# Designing a minibinder for a Leptospira DUF4279 domain-containing protein

Target, a DUF4279 domain-containing protein from unclassified Leptospira: MLKKNPRTWATLVLQGKGLNPEQVSLQLGITADYTNDDKTINFENKPIQPRWQLNSKLSPDALYSDHLWDILKRIAPKRSELKELCNDYEAVFYTSIEFADWEVDGISIEPRLLLLLGDLGIRLEFLPWMEVN

Starting binder: SALEKIAEAIKRRLERFFRRLKIKADITIEEYPNEEGEGDEGEIYIVIAKFEYKGKPAQFEIEISGEVDTALRIAQIDAHQAKRAVREFVKKQD

Modelled complex:
Amino acid sequence: MLKKNPRTWATLVLQGKGLNPEQVSLQLGITADYTNDDKTINFENKPIQPRWQLNSKLSPDALYSDHLWDILKRIAPKRSELKELCNDYEAVFYTSIEFADWEVDGISIEPRLLLLLGDLGIRLEFLPWMEVN
Amino acid sequence: SALEKIAEAIKRRLERFFRRLKIKADITIEEYPNEEGEGDEGEIYIVIAKFEYKGKPAQFEIEISGEVDTALRIAQIDAHQAKRAVREFVKKQD
């Protein structure tokens, strides 16, 4: 039996006070997959924090790190602008990995990718995989 | 619908979260039409969580709408951020 990659998804989120999603798209030269000027979470006295979001376009069957590279390569022509945005706002790669059973391989993240995320100031988060019936 | 199934999954996860915190929460799903003329394929679901901790009420909402794959990602990110906010709220009261 051949081992399989776990299913994964990855999404880059820029978010924070004063973020202008249209300006982010112009600065990065790329259309967001989702934006809002409101937080969908309206928790007590929490300020509205605009959000700009870009999804990996790869199949869930693709390698975990390839999802991250897919997004980073599409923004690469504007790396300095991305770094400035990540300095001005909160930048997070939200990811999820389906570790369903022992037949699924683990994931690997190469050191150069980790160094790049650190240099850009992008936090990497692993969210629990959610099944939808 | 797929969006309704996402809303139900989020609700179930939030119920588990609050149960582990030993906080009673009232979690409901409301359905709204998504635009006149767009049809019912674009219905909006809102998960509403209401709770009280040490006499202080709080609530939040998570909207589930739009293209299914994006909605699923947004819902998971929003739920994650909501759980973080709840933990901060609880810590503030402790």
């Amino acid at each position: 039996m051949l081992k399989k990659n776990p299913r994964t998804w990855a999404t880059l989120v820029l978010q924070g006070k004063g973020l202008n999603p249209e300006q982010v798209s112009l600065q990065l030269g790329i259309t967001a997959d989702y934006t809002n000027d409101d937080k969908t979470i309206n928790f007590e006295n929490k300020p509205i924090q605009p959000r700009w979001q870009l999804n990996s376009k790869l199949s869930p069957d693709a390698l975990y790190s390839d999802h991250l590279w897919d997004i980073l390569k599409r923004i690469a022509p504007k790396r300095s602008e991305l770094k400035e945005l990540c300095n001005d706002y909160e930048a997070v790669f939200y990811t999820s990995i389906e570790f369903a059973d022992w037949e699924v391989d683990g994931i690997s993240i190469e050191p150069r990718l980790l160094l790049l995320l650190g240099d850009l100031g992008i936090r990497l988060e692993f969210l629990p995989w959610m099944e939808v019936n | 619908s797929a969006l309704e199934k996402i809303a139900e999954a989020i609700k179930r996860r939030l119920e588990r979260f609050f149960r582990r915190l030993k906080i009673k929460a009232d979690i409901t799903i409301e359905e709204y039409p998504n635009e006149e003329g767009e049809g019912d394929e674009g219905e909006i679901y809102i998960v509403i969580a209401k709770f009280e901790y040490k006499g202080k009420p709080a609530q939040f909402e998570i909207e589930i709408s739009g293209e299914v794959d994006t909605a699923l990602r947004i819902a998971q990110i929003d739920a994650h951020q909501a759980k973080r906010a709840v933990r901060e709220f609880v810590k503030k009261q402790d």

All structures and binding outcomes here come from computational prediction, not measurement.

## Around target Y34 and F43

Problem: Binder I10 rests on target M130, and binder I74 on target Y34. How does binding shift, if at all, with I10Y and I74Y?

Solution: Predicted binding shifts downward. Y74 adds a hydrogen bond to target N55, but Y10 only grazes M130, and binder R13 and R73 lose hydrogen bonds to the target backbone. The rings may be too bulky, though neither can be blamed alone.

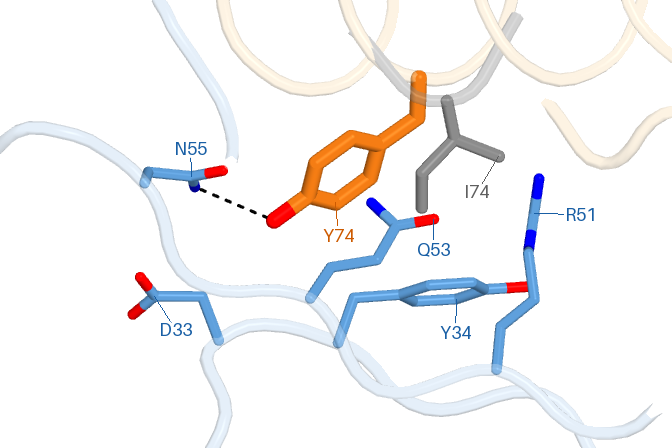
I74Y near target Y34 and N55, with the old side chain gray, the new one orange and target residues blue. Here and below, any dashes link polar atoms that lie close in one sampled model; the text follows the consensus of the predictions, so the two can differ.

Problem: Binder F51 lies against target F43, and binder A82 brushes target I41. Could F51M with A82L give a tighter hold?

Solution: No, the predicted hold stays similar. M51 still meets F43, while L82 finds no lasting contact. The variant is set aside.

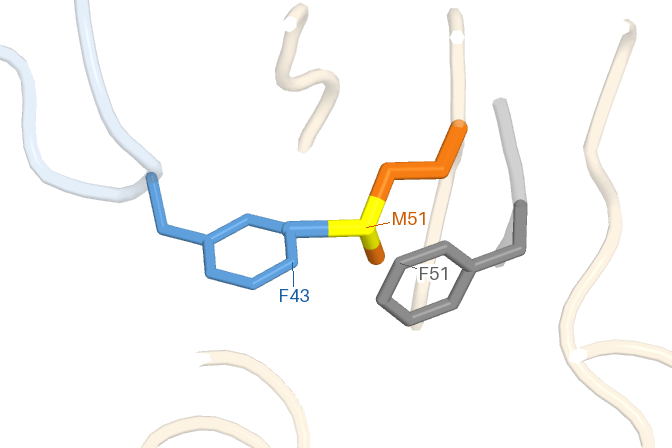
F51M beside target F43.

Problem: Binder A85 touches target F43, while binder K92 has no regular partner. Would you expect A85Q with K92R to destabilise the complex?

Solution: No, the complex is likely stabilised, and both edits enter the best design so far. Q85 keeps the F43 contact, perhaps covering more of the ring. R92 forms a salt bridge with target E44, though near the like charge of target K46. This variant cannot separate their contributions.

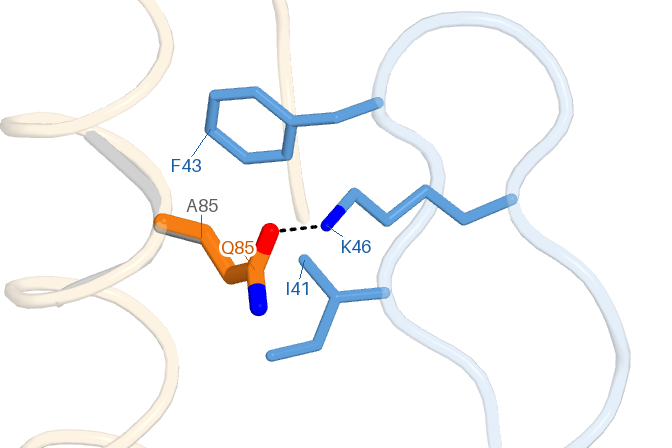
A85Q among target I41, F43 and K46.

## The target's M130 loop and strand face

Problem: Binder R13 hydrogen-bonds to the backbone of target P128 and W129 and leans on M130. What does R13Y do to affinity?

Solution: Predicted affinity decreases. Y13 retains M130 but loses the hydrogen bonds, probably because tyrosine cannot mimic arginine's flexible reach and multiple donors.

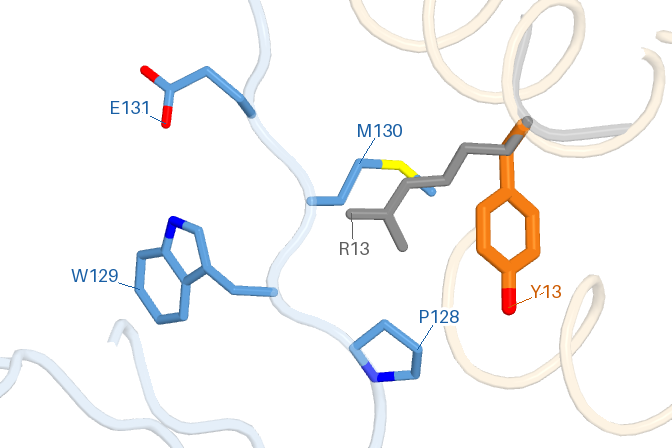
R13Y beside target P128, W129 and M130.

Problem: Binder H80 hydrogen-bonds to target E125 and touches L127. Is H80F worth synthesizing for tighter binding?

Solution: Probably not; predicted binding looks unchanged, and H80 stays. F80 lies against target Y94, E125 and L127. Either this packing offsets the lost hydrogen bond, or the bond matters little.

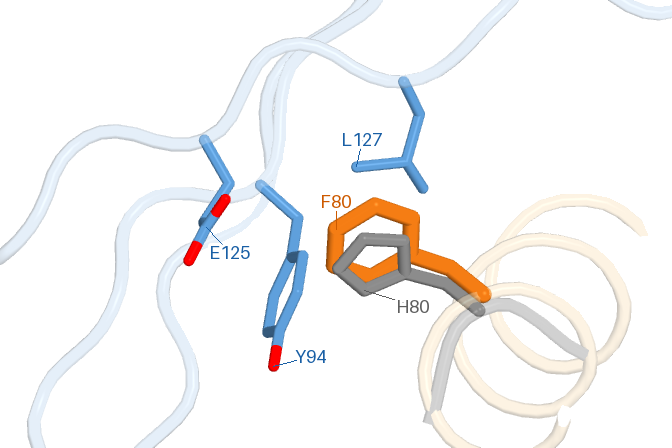
H80F with target Y94, E125 and L127.

Problem: Binder K5 contacts target N133, and binder I74 contacts target Y34. Do K5Y and I74M damage binding?

Solution: They do; predicted binding suffers badly. Y5 adds contact with target V132 and a hydrogen bond to the N133 backbone, while M74 still meets Y34. These contacts don't explain the drop, and either edit could be responsible.

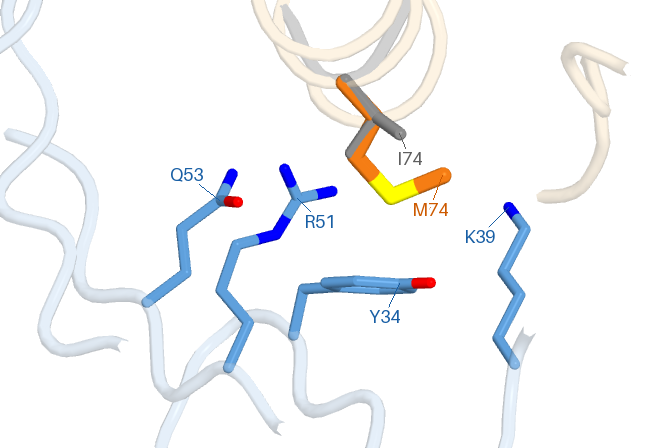
I74M among target Y34, K39, R51 and Q53.

Problem: With binder I74 still against target Y34, how does binding shift with I74V alone?

Solution: Predicted binding shifts upward, making this the best design so far. V74 keeps the Y34 contact with one carbon fewer. A smaller side chain plausibly lets the binder's second helix sit more comfortably on the target.

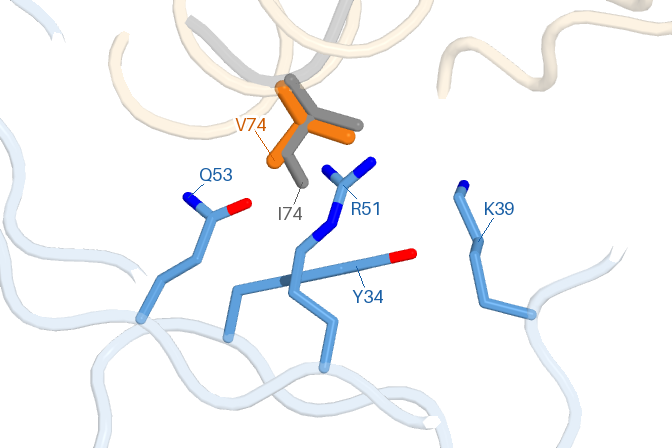
I74V among target Y34, K39, R51 and Q53.

Problem: Binder H80 now touches target Y94 and L127 and hydrogen-bonds to E125. Could H80E tighten the hold?

Solution: No, the modelled hold stays similar, so H80 remains. E80 keeps L127 but puts a negative charge near E125. Tolerating even that suggests the histidine's hydrogen bond contributes little.

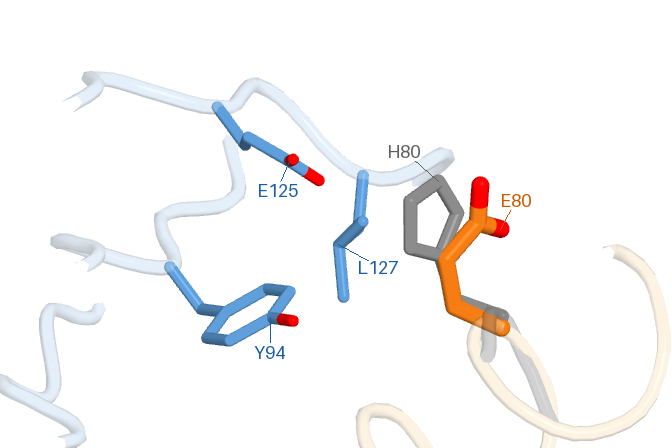
H80E with target Y94, E125 and L127.

Problem: Binder L72 skims target M130 and V132, while binder Q76 rests on target W9 and M130. Would you expect L72Y with Q76A to destabilise the complex?

Solution: No, stability likely stays the same, and neither edit is kept. Y72 contacts W9, M130 and V132 and hydrogen-bonds to the M130 backbone, while A76 retains only W9. One gain may cancel the other's loss.

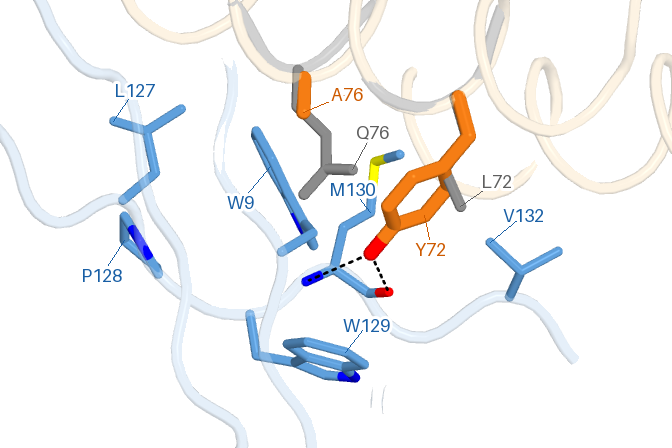
L72Y and Q76A near target W9, M130 and V132.

Problem: Binder T70 hydrogen-bonds to target N55, and binder V74 sits against target Y34. How do T70Y and V74M affect affinity?

Solution: Predicted affinity decreases sharply. Y70 loses the hydrogen bond and only brushes target D33, Y34 and N55. M74 extends to target Q53, and binder R13 loses its bond to target P128. Both variants carrying M74 fare very poorly, which suggests crowding there, though neither isolates it.

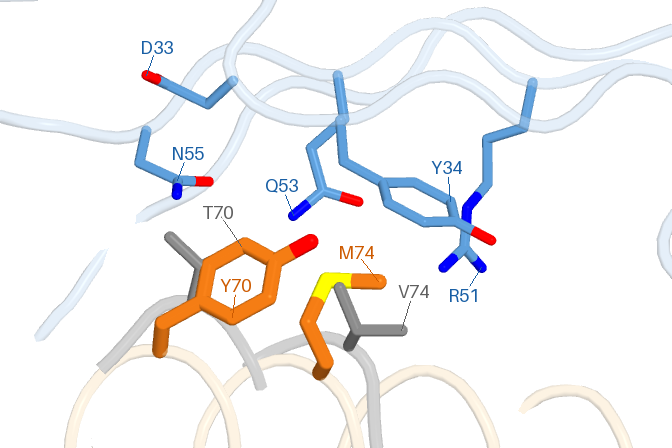
V74M and T70Y near target D33, Y34, Q53 and N55.

## The rim and the target's backbone contacts

Problem: Binder Y45, on the second strand, makes no lasting target contact. Is Y45F worth synthesizing for tighter binding?

Solution: Probably not; predicted binding looks unchanged, so Y45 stays. F45 finds no partner either, so the hydroxyl seems irrelevant to the interface.

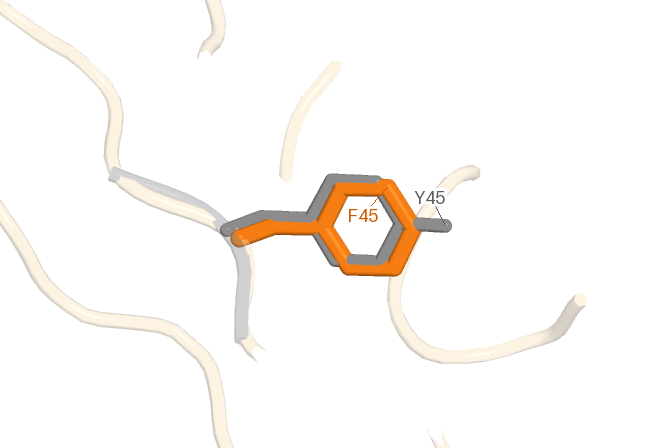
Y45F, with no target residue close enough to draw.

Problem: Binder R13 bonds to the backbone of target P128 and W129. Binder R73 lies against target W9 and N55 and hydrogen-bonds to T11 and the A10 backbone. Do R13H and R73Q damage binding?

Solution: They do; predicted binding suffers. H13 touches only target M130, and Q73 keeps just W9 and T11. The shorter side chains apparently cannot reach the backbone. This agrees with R13Y, but leaves the separate cost of R73Q unknown.

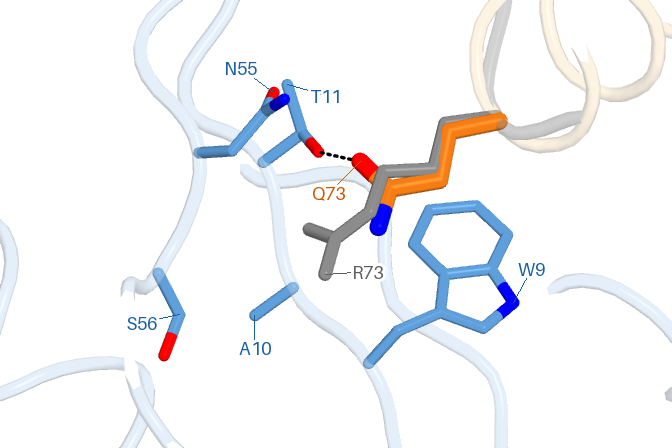
R73Q near target W9, A10, T11 and N55.

Problem: Binder F89 rests on target F43 and E44, while binder Q93 has no regular partner. How does binding shift with F89W and Q93E?

Solution: In the prediction it doesn't shift, and the pair is dropped. W89 keeps both contacts and adds a hydrogen bond to E44, while E93 stays unpaired. Either aromatic seems adequate at 89.

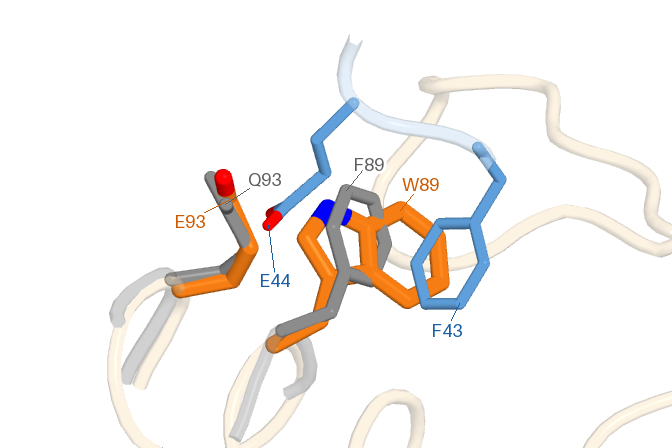
F89W and Q93E near target F43 and E44.

Problem: Binder I10 contacts target M130, and binder Q59 grazes target N42 and F43. Could I10F with Q59Y give a tighter hold?

Solution: No, a looser hold is predicted. F10 still meets M130 and Y59 remains marginal, but binder A9 loses M130 and binder R13 loses its backbone bonds. Similar losses accompanied I10Y, hinting that a ring at 10 displaces the first helix, although both variants carry a second edit.

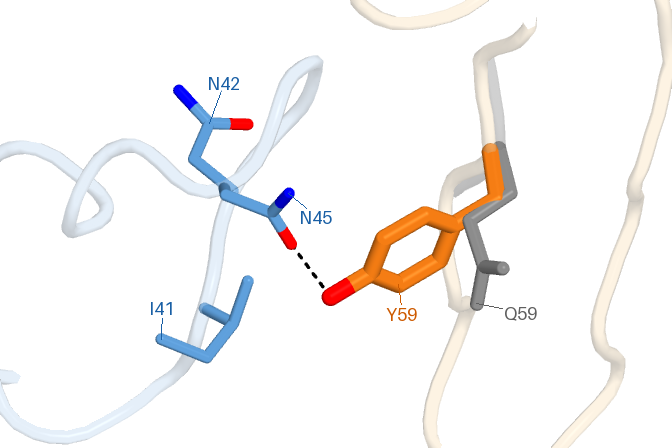
Q59Y near target I41 and N42.

Problem: Binder E61, on the third strand, has no consistent target partner. Would you expect E61Q to destabilise the complex?

Solution: No, stability likely stays the same, and E61 is retained. Q61 merely brushes target I41, so the charge here appears unimportant.

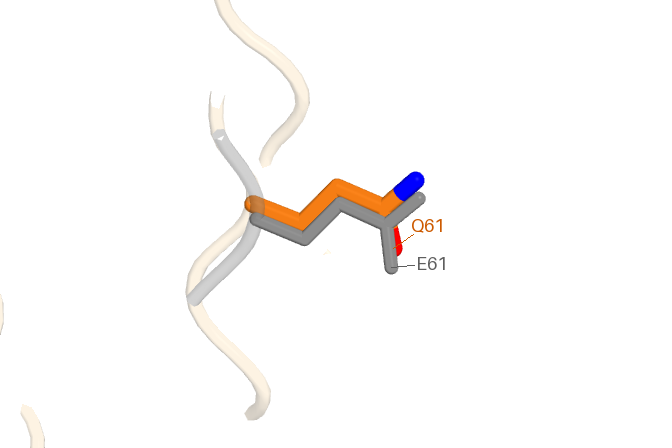
E61Q, with no target residue close enough to draw.

Problem: Binder E88, on the second helix, makes no lasting target contact. What does E88A do to affinity?

Solution: It has no discernible effect on predicted affinity and is not adopted. A88 is also unpaired, as expected for a position outside the interface.

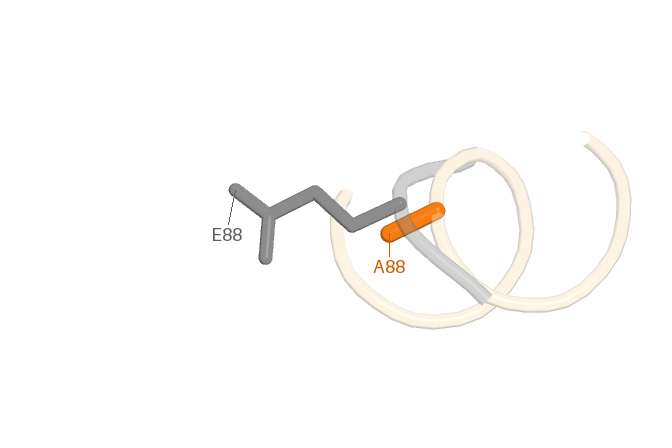
E88A, with no target residue close enough to draw.

Problem: In the best design so far, binder R92 sits near target K46 without its earlier salt bridge to E44. Is R92S worth synthesizing for tighter binding?

Solution: Probably not; predicted binding looks unchanged, so R92 stays. S92 has no steady partner. Since the arginine seems dispensable, A85Q is the likelier source of their joint gain.

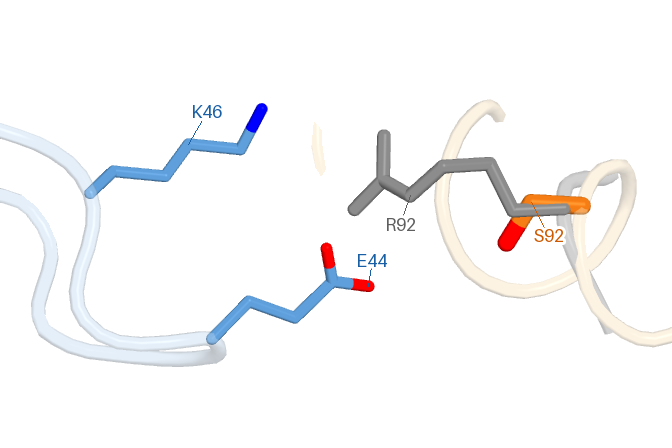
R92S near target E44 and K46.

Problem: Binder H80 contacts target Y94 and L127 and hydrogen-bonds to E125. Does H80A damage binding?

Solution: It doesn't; predicted binding is stable, and H80 is kept. A80 touches only L127. With phenylalanine and glutamate also tolerated, this position appears permissive.

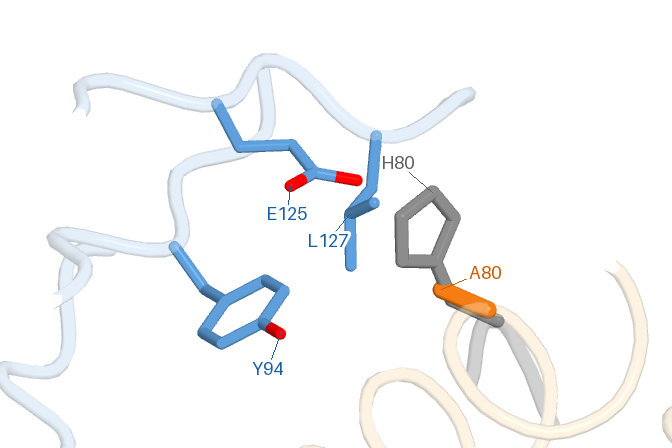
H80A with target Y94, E125 and L127.

## The whole interface

The best design overall carries I74V, A85Q and K92R. It is predicted to bind better than the start, with a confidently modelled interface.

Final binder: SALEKIAEAIKRRLERFFRRLKIKADITIEEYPNEEGEGDEGEIYIVIAKFEYKGKPAQFEIEISGEVDTALRVAQIDAHQAKRQVREFVKRQD

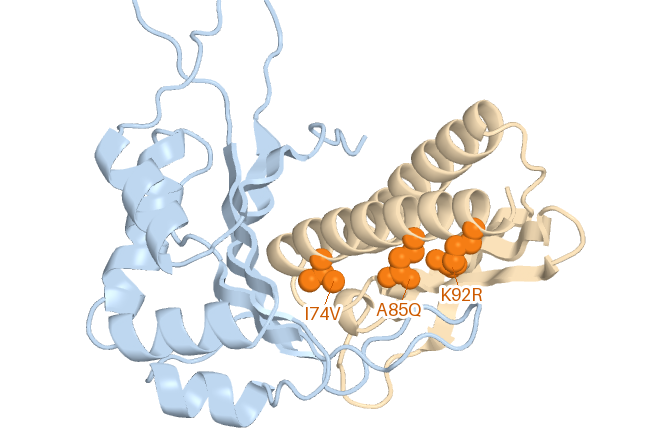
The final complex, with the target pale blue, the binder pale orange and the changed side chains as orange spheres.

The predictions favor a helix laid across the target's strands, with a small, branched hydrophobic residue at binder 74 against target Y34. Polar partners surround it: binder T70 bonds to target N55, binder R73 to target A10 and T11, binder D78 to target K39 and R51, binder Q81 to target Q15, R51 and Y94, and binder R84 to target E125. Most were never varied, so their importance is inferred from contacts.

On one flank, the favored design covers target F43 with binder A58, F60, Q85, V86 and an aromatic at 89. On the other, binder A9 and I10 meet target M130, while arginine at binder 13 holds the neighbouring backbone.

The predictions argue against replacing binder R13 and, less directly, against rings at 10 and methionine or tyrosine at 74. Binder positions 45, 61, 80, 88 and 92 tolerate the substitutions tried. Extra contacts alone do not ensure better predicted binding, especially when existing backbone hydrogen bonds are lost.